# Mutating a minibinder against a DinB family protein

The target is a DinB family protein from Candidatus Thorarchaeota.

Target sequence: MSKLSKILVEMFKRESEQARFVLEAAKDAEVKFSPYEGMRSLLDLVNHLAQIPIIDFKFYTKEFETFEQVQEWEKKLRRSDIPKLLDVFDDGVKTIMKYIENLSDAEILKNNLKAFYEQGPDKNWAQYLPDTTTHLAMHKMQLWMYLKLAGVPVSMWTYYGVPR

Starting binder: SALENVKKVAIAIVKAEAKDDGDDDSDDELREIGEEIVELAVKKGLLDVSSDNKYHQVIALFDLFKSPKALLKFLKQ

Modelled complex:
């Protein structure tokens, strides 16, 4: 792996492993739980979290042209079963890892990526992969809080991916 | 303008979700929902259209709620 690839992948991999641990803990929760009127259910949240790697990848690589296409993929990837959601998550993480680990620093810095809803010039993987890492961290924290409020006995060890 | 671009994204999301839900609201009604969401979110400090991540902020707001109408109801509180 190139130097940029190694740094970017290490950060993404760490966050993905932590998010996966919290996602796995969701098997113990009421899937209809929601912390406030109008907010999405736990089931919707775990589906969103599990889909982040592959959906973000498709955004950046210009596979989507409309939000309707995004919704079509979200429906294809939707699962009601946590083990199957872990498979969706793992496949998405593997897709990103396989793609990025084969790039040189010059390829990582190439401005050939763009989510269709953004204005301005194309971006590169050094800009977008950290956005996915942050996106995972945000919803990992959201899911951990949902689980805590739903009565699942999660802890900071669950959040950081340290079994205790 | 940045505000108009963010409104266009919000309207596109509202229209896509209405189609998915089988909602019969007109294009004009869906446009108004998207515009009002953005206007209220900016007014309440939940959306900064001058930010480099403004589109991420818009998408994140919609992602928190089960529907655009639920988001709008929350913003009107």
């Amino acid at each position: 792996m190139s130097k940029l690839s190694k740094i970017l992948v290490e950060m993404f991999k760490r966050e993905s492993e932590q998010a996966r641990f919290v996602l796995e803990a969701a098997k113990d929760a009421e899937v209809k739980f929601s912390p406030y009127e109008g907010m999405r259910s736990l089931l919707d949240l775990v589906n969103h979290l599990a889909q982040i790697p592959i959906i973000d990848f498709k955004f950046y690589t210009k596979e989507f042209e409309t939000f309707e296409q995004v919704q079509e993929w979200e429906k294809k990837l939707r699962r009601s079963d946590i083990p199957k959601l872990l498979d969706v998550f793992d496949d998405g993480v593997k897709t990103i890892m396989k793609y990025i680990e084969n790039l040189s620093d010059a390829e990582i810095l190439k401005n050939n990526l763009k989510a269709f809803y953004e204005q301005g010039p194309d971006k590169n993987w050094a800009q977008y992969l950290p956005d996915t890492t942050t996106h995972l961290a945000m919803h990992k924290m959201q899911l951990w809080m949902y689980l805590k409020l739903a009565g699942v006995p999660v802890s900071m060890w669950t959040y950081y991916g340290v079994p205790r | 303008s940045a505000l108009e671009n963010v409104k266009k994204v919000a309207i596109a999301i509202v229209k896509a979700e209405a189609k998915d839900d089988g909602d019969d609201d007109s294009d004009d009604e869906l446009r108004e929902i998207g515009e009002e969401i953005v206007e209220l979110a900016v007014k309440k400090g939940l959306l900064d259209v001058s930010s480099d991540n403004k589109y991420h902020q818009v998408i994140a707001l919609f992602d928190l709620f089960k529907s655009p109408k639920a988001l709008l109801k929350f913003l009107k509180q």

Every structure and outcome here is a computed prediction, untested by experiment.

## Y55F

Q: The binder's Tyr55, in helix 3, rests against the target's Tyr117 and Glu118. What's the verdict on Y55F?

A: Neutral, with predicted binding about the same. Phenylalanine keeps both contacts, suggesting that the hydroxyl is dispensable here. The starting binder remains the parent, the design on which the next mutant is built.

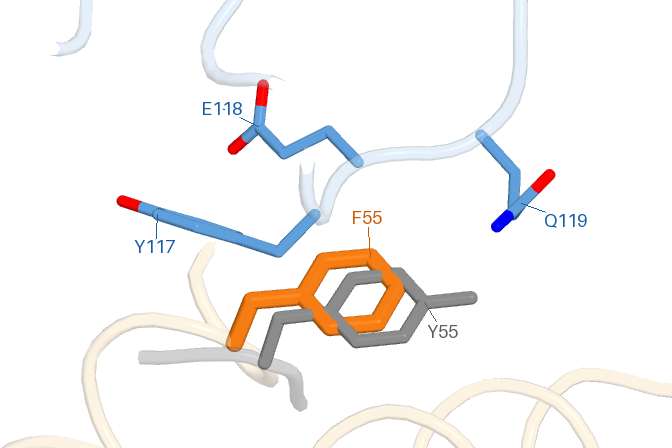
Y55F, with the old side chain gray, the new one orange, and the target's Tyr117, Glu118 and Gln119 blue. Only one of the repeated predictions is pictured each time, with dashes for its possible hydrogen bonds; the text follows the consensus of the predictions, so the two can differ.

## Y55K

Q: Does binding get better or worse with Y55K, which replaces that same ring with lysine?

A: Far worse, the prediction says. No reliable bound arrangement emerges, perhaps because a flexible, charged chain cannot replace the ring's broad surface. The parent stays.

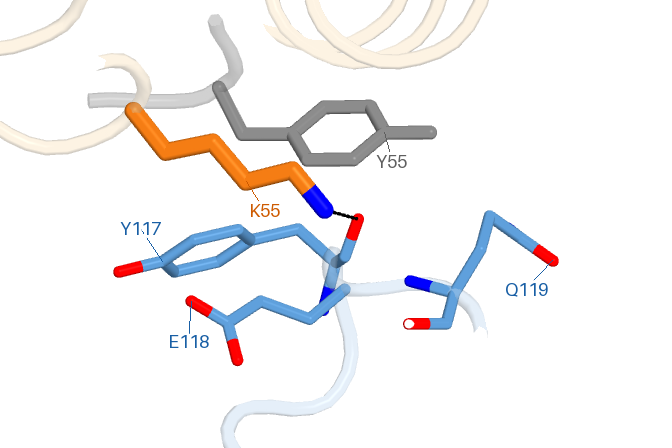
Y55K beside the target's Tyr117, Glu118 and Gln119.

## L64Q

Q: The binder's Leu64, in helix 3, shares a backbone-to-backbone hydrogen bond with the target's Arg40. Should I prioritize L64Q?

A: Yes, predicted binding rises. Glutamine keeps that bond and adds one to the target's Gln142. Leucine's side chain cannot hydrogen bond, which likely explains the gain. This mutant becomes the parent.

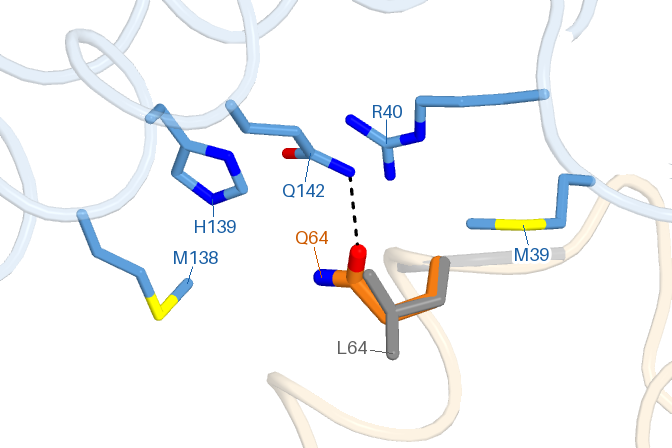
L64Q among target residues including Arg40 and Gln142.

## I59W+K66Y

Q: The binder's Ile59, in helix 3, touches the target's Phe67 and Tyr117, while its loop residue Lys66 lies against the target's Gly38, their backbones hydrogen bonded. Is I59W+K66Y likely to gain or lose affinity?

A: It is expected to lose affinity. Those contacts persist and Trp59 adds a hydrogen bond to Tyr117, but the binder's Val9 loses touch with Phe67. The bulky tryptophan may crowd this patch, though neither mutation is tested alone. Both are dropped.

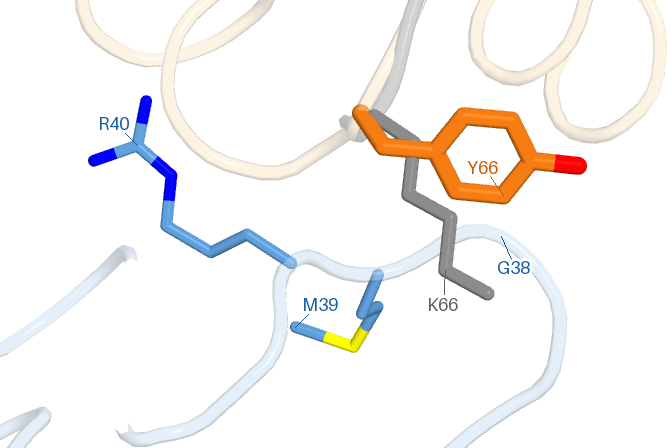
K66Y beside the target's Gly38, Met39 and Arg40.

## Y55R

Q: What's the verdict on Y55R, which puts arginine where the binder's Tyr55 meets the target's Tyr117 and Glu118?

A: Unfavourable, with much weaker predicted binding. As with lysine, the binder cannot be placed confidently, so this position seems to prefer an aromatic ring to a positive charge. Tyrosine stays.

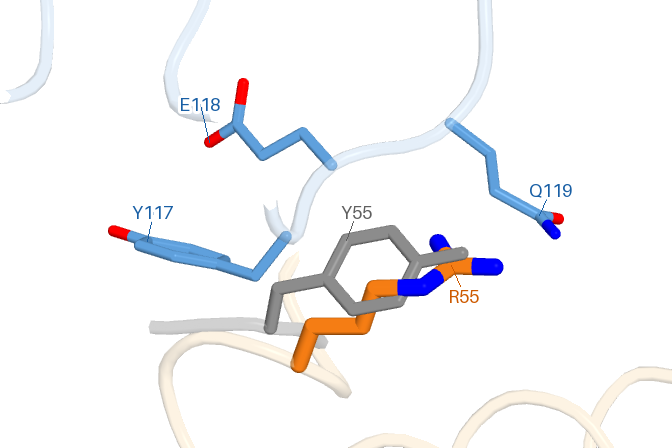
Y55R with the target's Tyr117, Glu118 and Gln119.

## V9S+Q64M

Q: The binder's Val9, in helix 1, touches the target's Phe67 and Tyr117, and its Gln64 bonds to the target's Arg40 and Gln142. Does binding get better or worse with V9S+Q64M?

A: Worse, as modelled. Ser9 trades nonpolar packing for a hydrogen bond to Tyr117's backbone, Met64 loses the Gln142 bond, and the binder's Asp63 loses its salt bridge to Arg40. Either mutation could be responsible, and neither is kept.

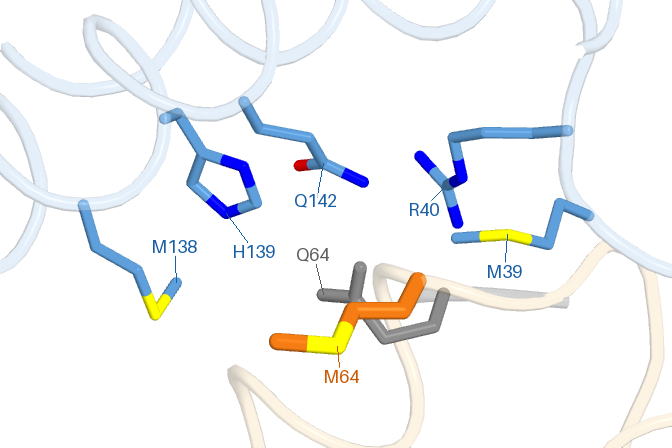
Q64M among target residues including Arg40 and Gln142.

## V9L

Q: Should I prioritize V9L, which enlarges the binder's side chain facing the target's Phe67 and Tyr117?

A: No, predicted binding falls. Leucine still reaches both rings, but the binder's Gln64 loses its backbone bond to the target's Arg40, and its Phe65 leaves the target's Met39. Leucine's shape may shift how the binder sits. Valine stays.

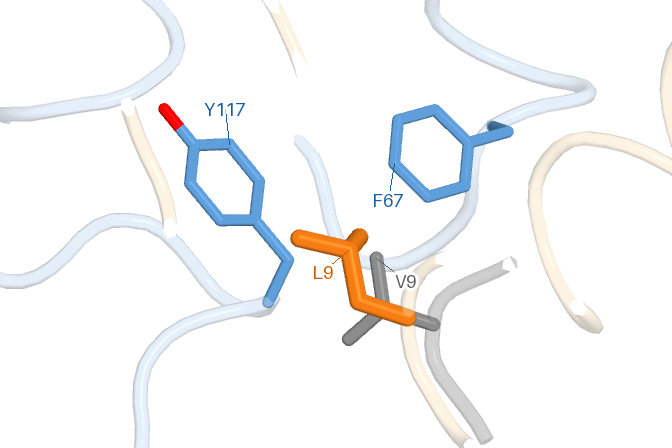
V9L beside the target's Phe67 and Tyr117.

## I59K

Q: The binder's Ile59 leans on the target's Phe67 and Tyr117. Is I59K likely to gain or lose affinity?

A: A large loss is predicted, with no dependable complex. Partly burying a charge beside these rings is probably costly. The parent is unchanged.

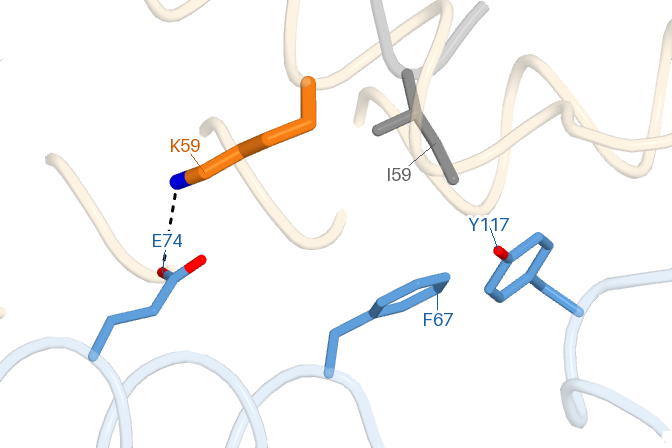
I59K with the target's Phe67, Glu74 and Tyr117.

## E17Q+I59K

Q: The binder's Glu17, in helix 1, only grazes the target's Gln71, while its Ile59 meets the same two rings. What's the verdict on E17Q+I59K?

A: Strongly unfavourable for predicted binding. Again no trustworthy arrangement appears. Lysine alone suffices for such a drop, and removing Glu17's charge does not rescue it. Both are discarded.

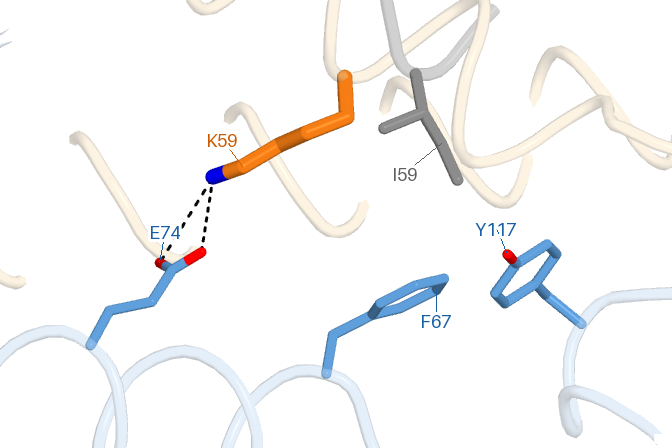
The I59K half of this mutant, with the target's Phe67, Glu74 and Tyr117.

## A12Q

Q: The binder's Ala12, in helix 1, touches the target's Phe67. Does binding get better or worse with A12Q?

A: Better, by prediction. Glutamine also touches Phe67, while the binder's Asp63 loses its salt bridge to the target's Arg40. The longer chain may cover more of the ring, but the contacts give no clear explanation. A12Q joins the parent.

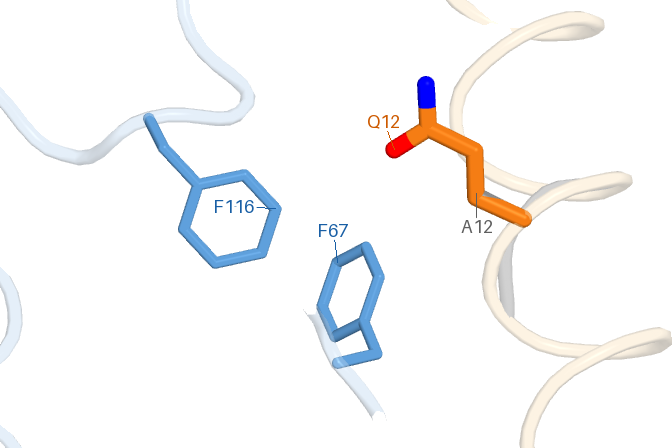
A12Q near the target's Phe67 and Phe116.

## K19R

Q: The binder's Lys19, in helix 1, just brushes the target's Glu68. Should I prioritize K19R?

A: There's no particular reason to, as computed binding hardly changes. Arginine forms a salt bridge with Glu68, but competition from water may cancel the benefit. Lysine stays.

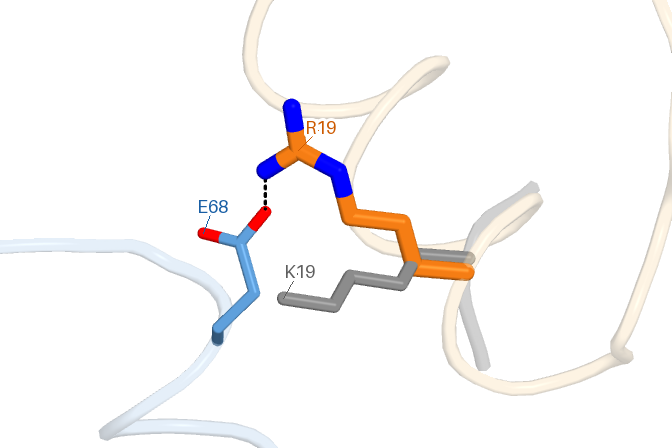
K19R beside the target's Glu68.

## V9I+A60N

Q: The binder's Val9 meets the target's Phe67 and Tyr117, and its Ala60, in helix 3, scarcely reaches the target's Met138. Is V9I+A60N likely to gain or lose affinity?

A: It is expected to gain affinity. Ile9 keeps both rings, Asn60 settles against Met138, and the binder's His56 now contacts the target's Tyr117 and Asp131. Isoleucine branches near the backbone like valine, so it may fit where leucine does not, though the credit cannot be divided. Both mutations are carried forward.

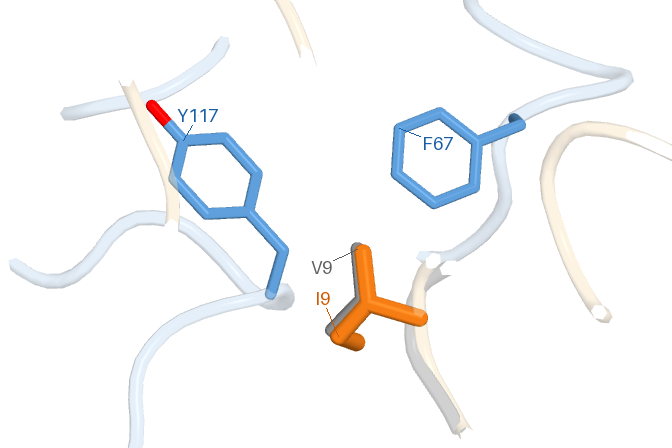
V9I with the target's Phe67 and Tyr117.

## D20K+V58L

Q: The binder's Asp20, in helix 1, forms a salt bridge with the target's Lys75, while its Val58, in helix 3, makes no lasting target contact. What's the verdict on D20K+V58L?

A: Favourable: predicted binding improves. Lys20 gives up the bridge and lies against the target's Gln71, which gains hydrogen bonds to the binder's Glu17 and Ala16 backbone. Leu58 remains off the interface. The gains around Gln71 may outweigh the binder's His56 and Ile59 losing the target's Tyr117 and Phe67, respectively. Neither mutation is isolated, and both enter the parent.

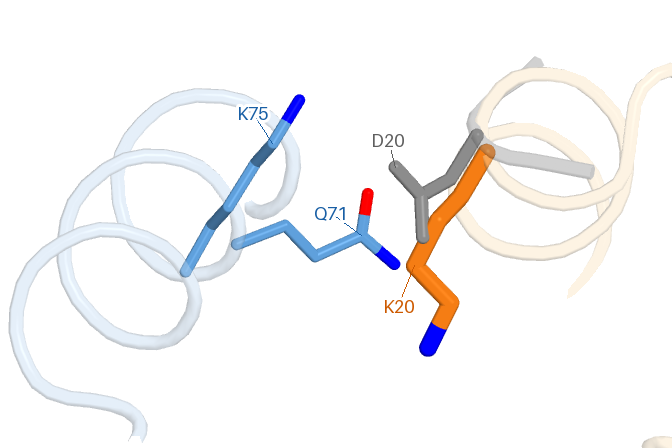
D20K near the target's Gln71 and Lys75.

## N53S

Q: The binder's Asn53 sits in a loop without consistently touching the target. Does binding get better or worse with N53S?

A: Worse, as computed. Serine makes no lasting contact either, so the contacts don't explain this. Asparagine may help shape the loop before helix 3, and it is retained.

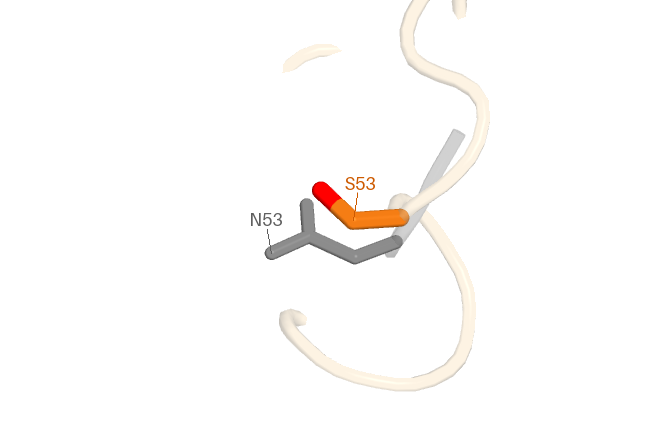
N53S, with no target residue near enough to draw.

## N5A+Q64M

Q: The binder's Asn5, in helix 1, touches the target's Gln119, and its Gln64 bonds to the target's Arg40 and Gln142. Should I prioritize N5A+Q64M?

A: No, predicted binding falls sharply. Ala5 still touches Gln119 and Met64 keeps the backbone bond, but the Gln142 bond disappears. Both mutants containing Q64M lose ground, which points toward that bond, although N5A may contribute. The parent stays.

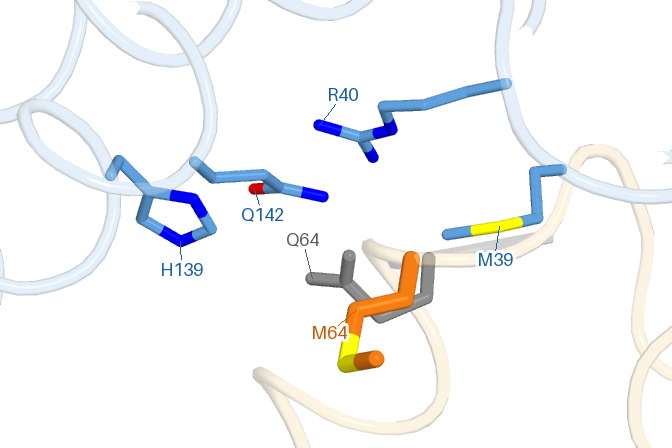
Q64M with the target's Met39, Arg40, His139 and Gln142.

## H56R

Q: In this parent, the binder's His56, in helix 3, has no stable contact with the target. Is H56R likely to gain or lose affinity?

A: A gain is predicted. Arginine forms salt bridges with the target's Asp56 and Asp131, hydrogen bonds to its Tyr60 and His135, and rests against His135. Its length and many hydrogen bond donors probably suit this acidic site. H56R is kept.

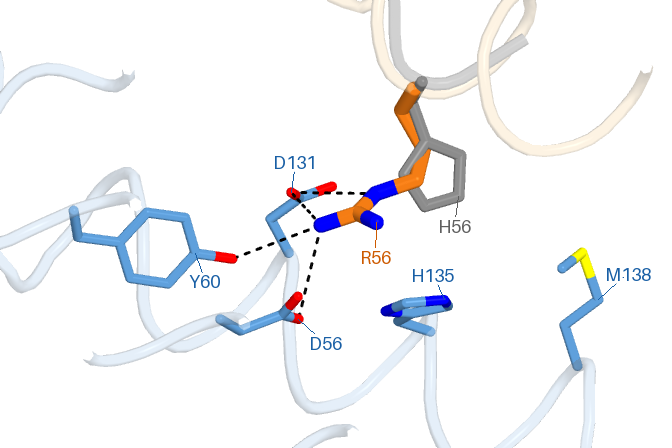
H56R among the target's Asp56, Tyr60, Asp131, His135 and Met138.

## What this target wants

The best design carries V9I+A12Q+D20K+H56R+V58L+A60N+L64Q. It is predicted to bind far better than the start, through a confidently modelled interface.

Final sequence: SALENVKKIAIQIVKAEAKKDGDDDSDDELREIGEEIVELAVKKGLLDVSSDNKYRQLINLFDQFKSPKALLKFLKQ

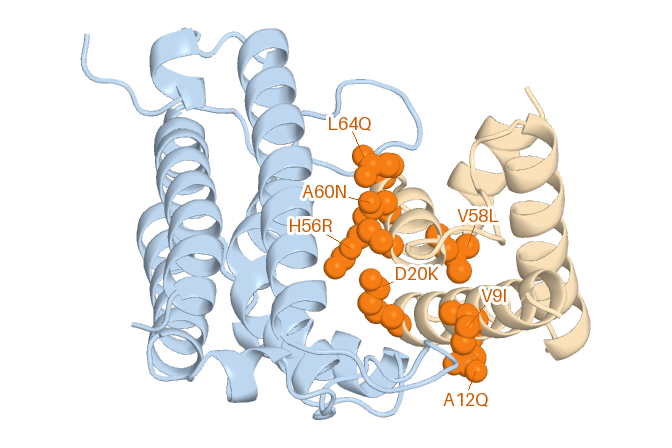
The final complex, with the target pale blue, the binder pale orange, and side chains that differ from the start as orange spheres.

Around the target's Phe67 and Tyr117, the predictions favor uncharged packing: valine or isoleucine at binder position 9, glutamine at 12, an aromatic ring at 55 and isoleucine at 59. At polar sites they favor side chains with reach: arginine at 56 for the target's Asp56 and Asp131, and glutamine at 64 for its Gln142. The binder's Lys20 and Asn60, facing the target's Gln71 and Met138, are supported only as members of pairs. Binder positions 63, 64 and 66 hold the target's loop at Gly38 and Arg40 through backbone hydrogen bonds.

The predictions argue most strongly against positive charge at binder positions 55 and 59. They also disfavor leucine at 9, serine at 53, the I59W+K66Y pair and both combinations with methionine at 64.